Review of a minibinder design against RNA polymerase subunit sigma-70

The target is RNA polymerase subunit sigma-70 from Bacteroidota, possibly a single domain of it, and the binder is a 64-residue minibinder.

Target sequence: MLLTEPEIIKKAAAGDRSAFRMLVETHQRFVYTVAFRVLNNTNDAEDATQETFIRLWKNLPRYKAEIKLSTWLYRIVTNICLDLLKSAHYKRNRMTLDIVKQTNEIHARSADGIMQLHDLTKAVEEAAAQLPHVQKIIFVLRDLQGLSPEEVSSVLETSEKKIKSNLYHARIAIGKYLKQHYQVQNLTEL
Starting binder sequence, the first template: MLEERVRKRKEAIIKYAREQGNEELAKKLEGLDPLRIHYITIIEIAPSDDPEDTAEALKEYFSQ

Modelled complex:
Amino acid sequence: MLLTEPEIIKKAAAGDRSAFRMLVETHQRFVYTVAFRVLNNTNDAEDATQETFIRLWKNLPRYKAEIKLSTWLYRIVTNICLDLLKSAHYKRNRMTLDIVKQTNEIHARSADGIMQLHDLTKAVEEAAAQLPHVQKIIFVLRDLQGLSPEEVSSVLETSEKKIKSNLYHARIAIGKYLKQHYQVQNLTEL
Amino acid sequence: MLEERVRKRKEAIIKYAREQGNEELAKKLEGLDPLRIHYITIIEIAPSDDPEDTAEALKEYFSQ
Repeated sequence: MLLTEPEIIKKAAAGDRSAFRMLVETHQRFVYTVAFRVLNNTNDAEDATQETFIRLWKNLPRYKAEIKLSTWLYRIVTNICLDLLKSAHYKRNRMTLDIVKQTNEIHARSADGIMQLHDLTKAVEEAAAQLPHVQKIIFVLRDLQGLSPEEVSSVLETSEKKIKSNLYHARIAIGKYLKQHYQVQNLTEL
Repeated sequence: MLEERVRKRKEAIIKYAREQGNEELAKKLEGLDPLRIHYITIIEIAPSDDPEDTAEALKEYFSQ
């Protein structure tokens, strides 16, 4: 009989390190993906991922099965990322007075002027990096991770109305960014 | 997750297009990756979850 995730969590909460390792192996990739999409920096995303699982380990005895583990992990990683953006971004801004002058690469367009899907995905992520922190996190969770409004509401502990409003503004800002920095003409070629 | 949601959204948009008799649009959308359709809808057209509004906007988009 295969161990269920609730059984693995129960063992890990009791101090079973092998059970905890199983939880890390199952979930670390998506935690890193979220962290990287929010932080846009490999080293910072690795640090946020490690800190997420440290906090998970410390807090597992308090875990309640009414909330999915993935929702709890989203809460932990998004809180860590937001705190880091406030700290690290502030420190970098003191060292670099004009961070918005990042060079936007106009990556290869195909011969017919159509942006490849991989390059479009990178351009969307680059555009999202320019968003205000809360809008960026909501966009990442909704449009890059695919969480429902209800799931994002549970993760961020904010209303669905506020999520909808922030998402609307985020999508508009991304569209403006892409028009200003990329030639997004036809997205139909595969 | 995102993969499932974008696939279902593509299916809903295509269904609506066929119900309106727009087989040309339906065939064009069938040939596109669901993720590309997702990016088109959020970036270029209208941030609406309504597949009918999305299909109408995509019709106009591809006619340009």

The structures are computed models, and whether each change helps, hurts or leaves binding alone was also judged by computation, not measured.

The effect of Y39→M on predicted binding, judged against the template, is a reduction. Y39 sits on the binder's third helix, where its ring lies against target residues L117, L120, T121 and V124. M39 keeps only L120 and V124. Methionine is greasy enough to stay in this mostly nonpolar patch, but it lacks the aromatic ring, which probably accounts for the thinner contact. The starting design remains the template.

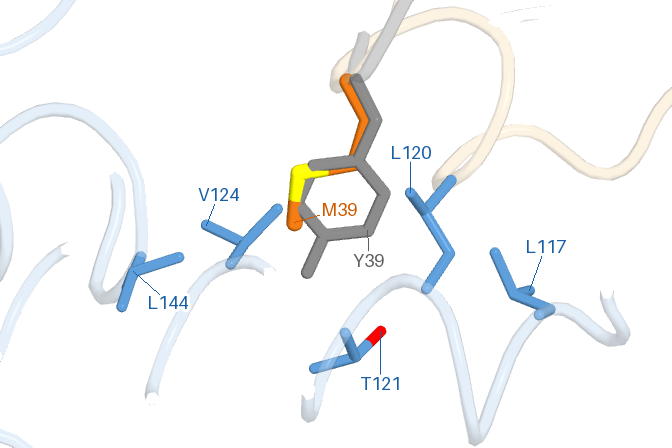
Binder Y39→M, with the old side chain in gray, the new one in orange and target residues L117, L120, T121, V124 and L144 in blue. Throughout, dashed lines are the polar contacts of just the one model drawn; only those that persist from model to model count as bonds in the text.

The Y61→R variant's predicted binding to the target parallels the template's. Y61, on the binder's last helix, only grazes target N186 and L187, and R61 makes an equally light contact with T188. Elsewhere, binder D49 gains a salt bridge with target R171, but the prediction shows no net benefit. A side chain with so little contact probably has little to lose when it is replaced. The template stays as it was.

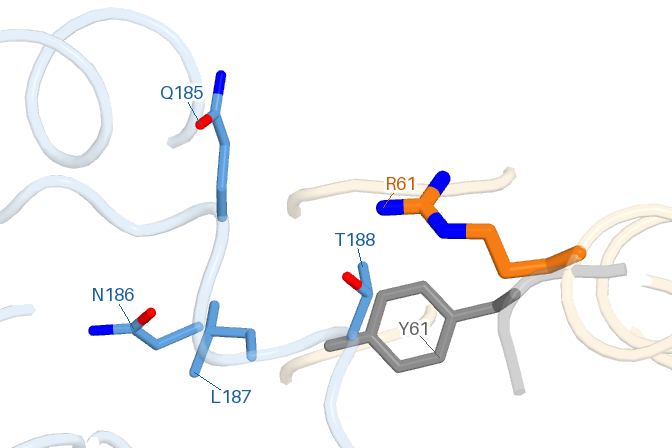
Binder Y61→R beside target residues Q185, N186, L187 and T188.

The model says I42→E greatly weakens the interface with the target. I42 is on the third helix, and in the template it rests against target F139, D143 and R171. With E42 the model no longer settles on a trustworthy placement, so there are no new contacts to read. A likely reason is that glutamate swaps a greasy side chain for a negative charge close to F139 and to the like-charged D143; the nearby R171 evidently does not compensate. The change is not carried forward.

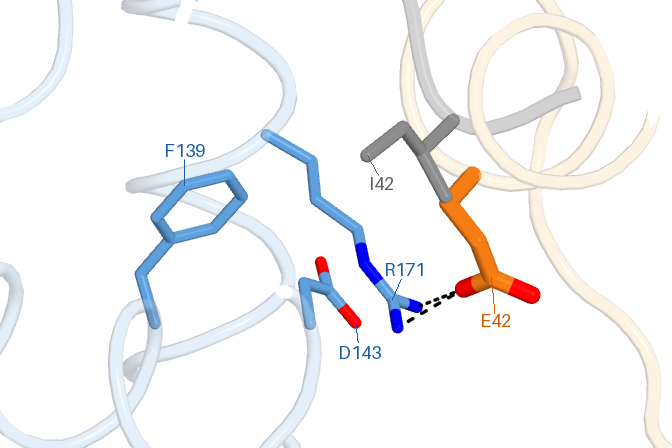
Binder I42→E, drawn with target residues F139, D143 and R171.

When Y39→K is introduced, the complex with the target is predicted to be much weaker. This is the third-helix position already tried as methionine, where the template's tyrosine covers L117, L120, T121 and V124. With lysine, the predicted pose is too uncertain to interpret. Lysine is long, but it carries a positive charge into a largely nonpolar patch, which probably costs more than its length can repay. Y39 stays in the template.

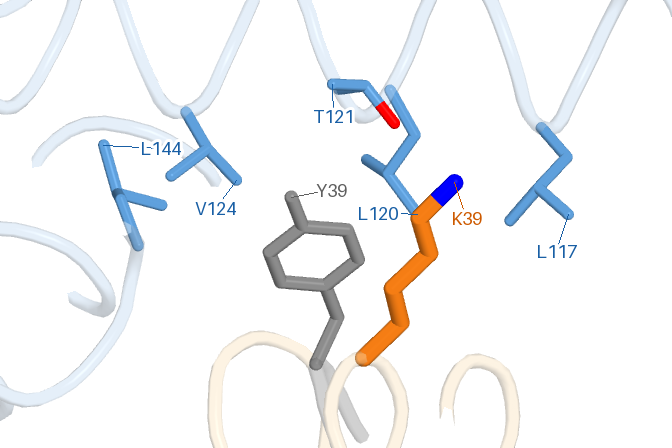
Binder Y39→K against target residues L117, L120, T121, V124 and L144.

On this prediction, L2→V would make binding weaker. L2 lies near the start of the binder's first helix and touches target D143, L144 and G146. V2 holds on to L144 and reaches Q145, but loses D143 and G146, while the neighboring binder residue M1 picks up target F30. Valine is just as nonpolar but smaller, so it probably fills this spot less well. The template keeps L2.

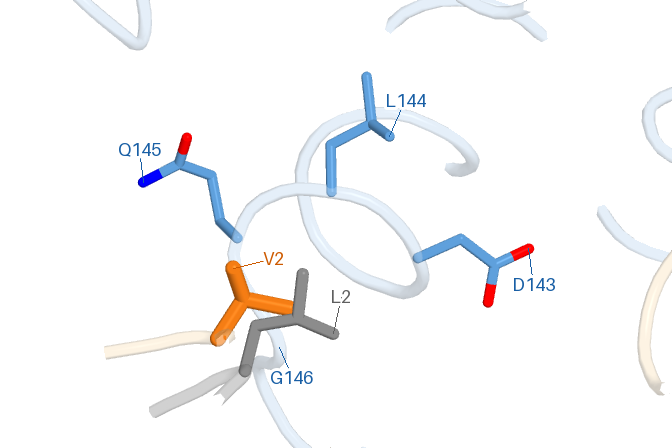
Binder L2→V with target residues D143, L144, Q145 and G146.

Put simply, M1→N makes this binder stick to the target just as before, as far as the model can tell. M1 is the binder's first residue, in a loose end that brushes target Q145 and G146. N1 brushes Q145 alone. Exchanging a greasy side chain for a polar one seems to matter little where contact is this slight. The template is unchanged.

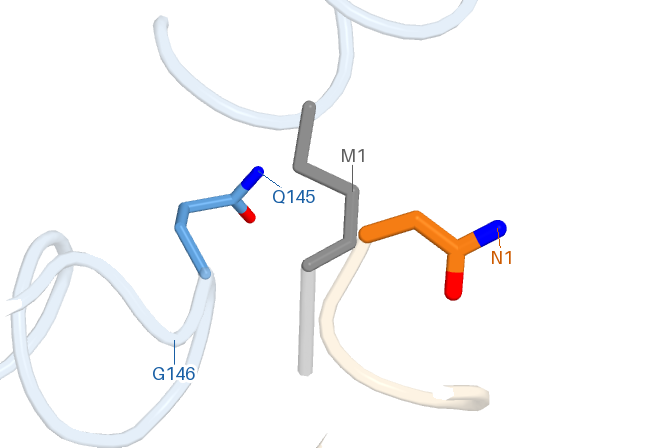
Binder M1→N near target residues Q145 and G146.

The effect of Y39→N on predicted binding, judged against the template, is a large reduction. The tyrosine's contacts with L117, L120, T121 and V124 are again what is at stake, and with asparagine the model offers no reliable pose to compare. Asparagine is both smaller and more polar than tyrosine, a poor match for a patch made mainly of leucine and valine. The template still carries Y39.

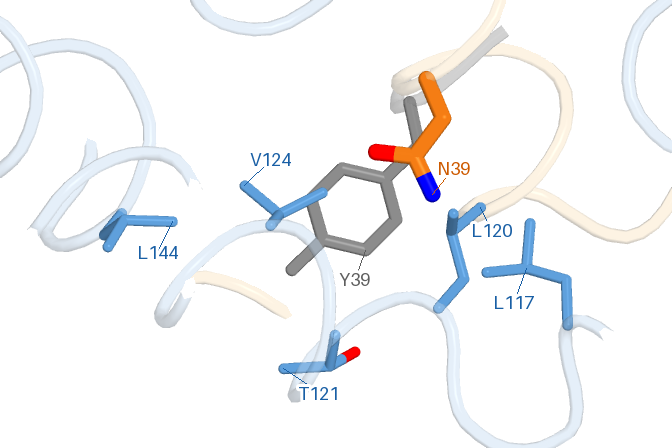
Binder Y39→N facing target residues L117, L120, T121, V124 and L144.

The Y39→V variant's predicted binding falls far short of the template's. Valine is nonpolar, like much of the surface that Y39 covers, yet here too the placement of the complex becomes unreliable. Since methionine at this position costs less, greasiness alone does not appear to be enough; the short valine probably cannot cover the area that tyrosine does. Y39 is retained.

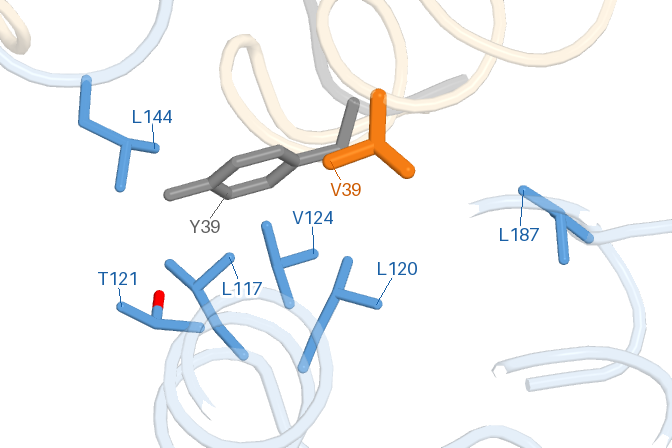
Binder Y39→V with target residues L117, L120, T121, V124, L144 and L187.

The model says L32→Y leaves the interface with the target intact. L32 is in the loop before the third helix and has no lasting contact with the target in the template. Y32 adds only a faint touch on T188. The larger aromatic side chain finds little to lie against here, which fits the flat result. The template stays the same.

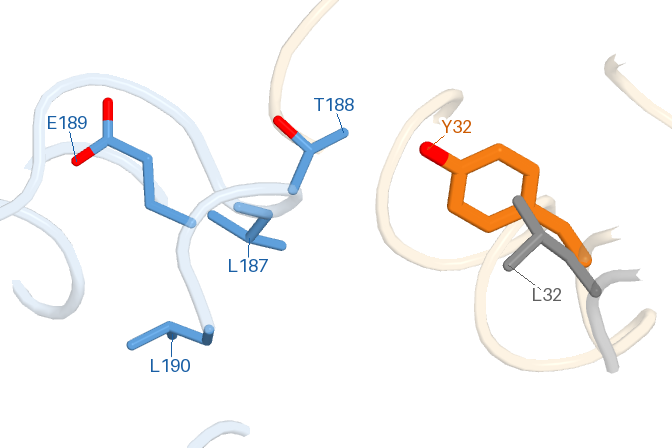
Binder L32→Y near target residues L187, T188, E189 and L190.

When R5→Q is introduced, the complex with the target is predicted to be tighter. R5, on the first helix, rests against target G146; Q5 makes only light contact with R142 and G146. Other contacts shift too: the backbones of binder P47 and S48 form hydrogen bonds to target R171, and P47 reaches I172, while binder H38 no longer lies against D143. One plausible contribution is the removal of a positive charge near the positively charged R142. R5→Q is carried forward, and the design containing it becomes the template.

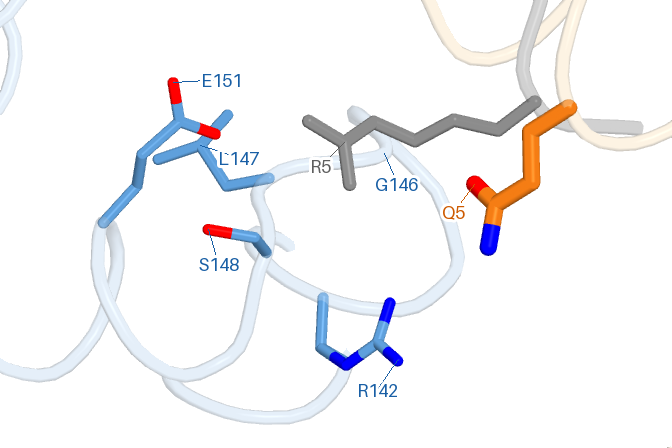
Binder R5→Q with target residues R142, G146, L147, S148 and E151.

On this prediction, A46→M would make binding weaker than in the new template. A46 is in the loop after the third helix and just reaches target R171. M46 gains broad contact with Y168, R171 and I172, and binder F62 gains T188. In exchange, P47 loses its contacts with Y168 and I172 and its backbone hydrogen bond to R171. The bulkier side chain probably takes space that its neighbor was using. A46 stays.

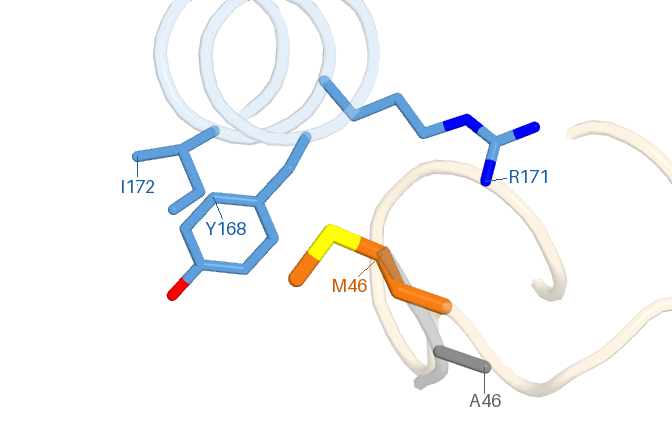
Binder A46→M against target residues Y168, R171 and I172.

Put simply, S48→P makes this binder stick to the target far less tightly, according to the model. In the template, the backbone of S48, in the same loop, forms a hydrogen bond to target R171. P48 has no steady contact with the target, P47 loses its own backbone bond to R171 and its contact with I172, and binder R36 loses L120. Proline stiffens the backbone and limits its hydrogen bonding, a likely handicap here. The template keeps S48.

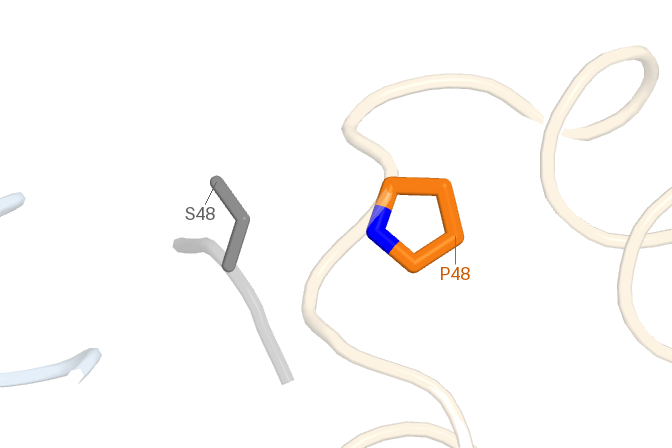
Binder S48→P, with the old binder laid onto the new pose and no target residue close enough to be drawn.

The effect of Y39→S on predicted binding, judged against the template, is a large reduction. In the current template, Y39 covers L120, T121 and V124 and also forms a hydrogen bond to T121. With serine, the modelled pose cannot be trusted. Serine keeps a hydroxyl group but has almost none of tyrosine's bulk, so the hydroxyl by itself is probably not sufficient. Y39 remains.

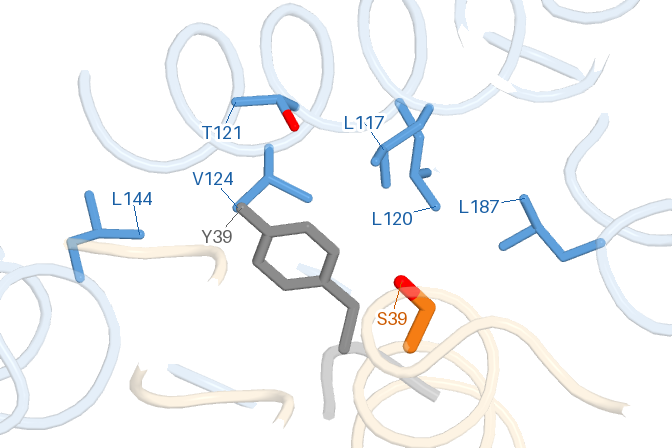
Binder Y39→S with target residues L117, L120, T121, V124, L144 and L187.

The A46→L variant's predicted binding falls short of the template's. The contacts change just as they do with methionine: L46 covers Y168, R171 and I172, and F62 gains T188, but P47 gives up Y168, I172 and its backbone hydrogen bond to R171. A second large, greasy side chain with the same trade suggests that crowding at this point in the loop is the problem. A46 stays in place.

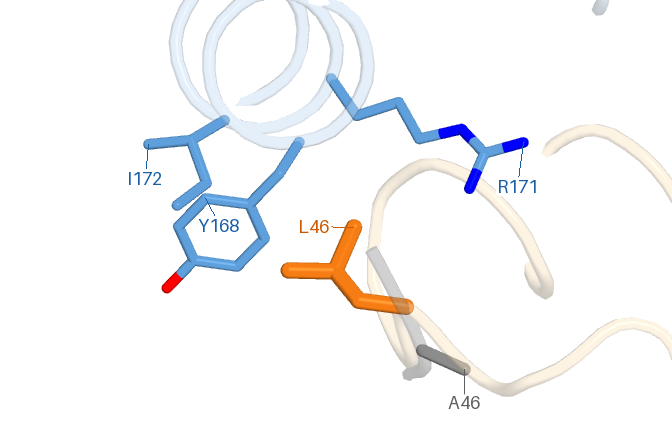
Binder A46→L against target residues Y168, R171 and I172.

The model says I45→G greatly strengthens the interface with the target. I45, at the start of the loop after the third helix, has no steady contact with the target, and G45 only skims Y168, R171 and I172. Around it, H38 regains D143 and binder I43 moves from I174 to L178, but R36 loses L120, P47 loses its backbone bond to R171, and binder R9 ends up near the like-charged R142. This mixed list does not explain so large a gain. Glycine's flexibility may let the loop settle better, though that is only an inference. I45→G joins R5→Q in the template.

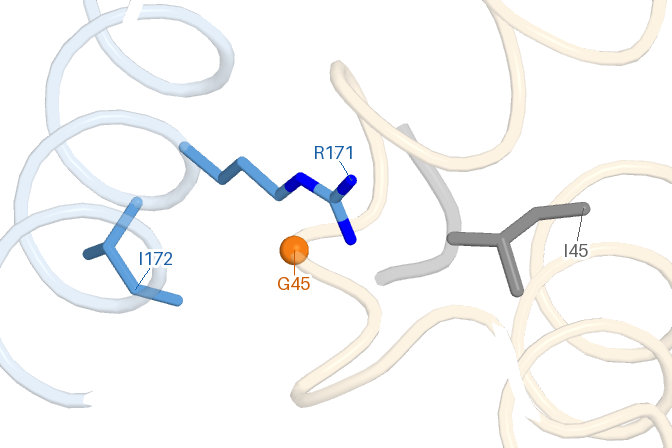
Binder I45→G, with the old binder laid onto the new pose and target residues R171 and I172 drawn.

When R36→K is introduced, the complex with the target is predicted to be no different. R36, on the third helix, uses its side chain to hydrogen-bond to the backbone of target M115 and L187, and it also lies against L117. K36 keeps the bond to L187 and rests against that residue instead, giving up M115 and L117. Lysine preserves the positive charge and much of the length, which may be why the loss does not show. The template keeps R36.

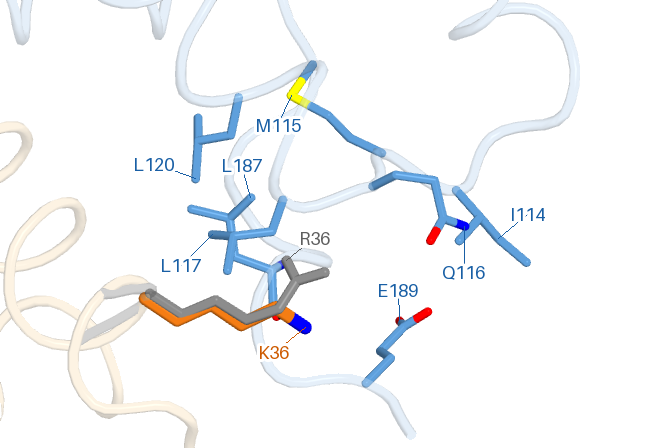
Binder R36→K among target residues I114, M115, Q116, L117, L120, L187 and E189.

The best design overall is therefore the starting binder with R5→Q + I45→G, and its predicted binding is far better than the start's.

Final binder sequence: MLEEQVRKRKEAIIKYAREQGNEELAKKLEGLDPLRIHYITIIEGAPSDDPEDTAEALKEYFSQ

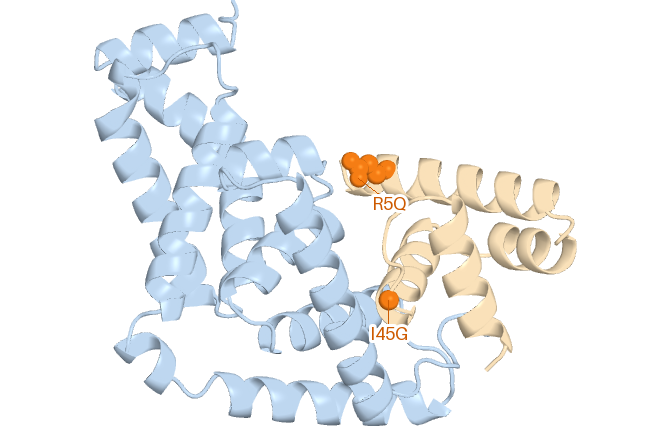
The whole final complex, with the target in pale blue, the binder in pale orange and the side chains that differ from the start shown as orange spheres.

What the predictions favor for this target is a third helix that presents a large aromatic side chain at position 39 to L117, L120, T121 and V124. Tyrosine outranks every replacement tried there: methionine loses least, while valine, serine, asparagine and lysine all lose heavily. Position 42 calls for a nonpolar side chain against F139, D143 and R171, and a negative charge should be avoided. At position 2, leucine is favored over the smaller valine. Position 36 accepts arginine or lysine, so a long, positively charged side chain suits it.

The loop after that helix, which meets Y168 and R171, seems to want small residues and a free backbone: glycine at 45, alanine rather than methionine or leucine at 46, and serine rather than proline at 48. The benefit of glycine is large, but its cause is unclear. At position 5, neutral glutamine is preferred to arginine, possibly because R142 is close by. Positions 1, 32 and 61 tolerated the single change tried at each, but those tests preceded both improvements. In the final model Y61 contacts V184, Q185 and L187, so its tolerance should be checked again before it is treated as free to vary.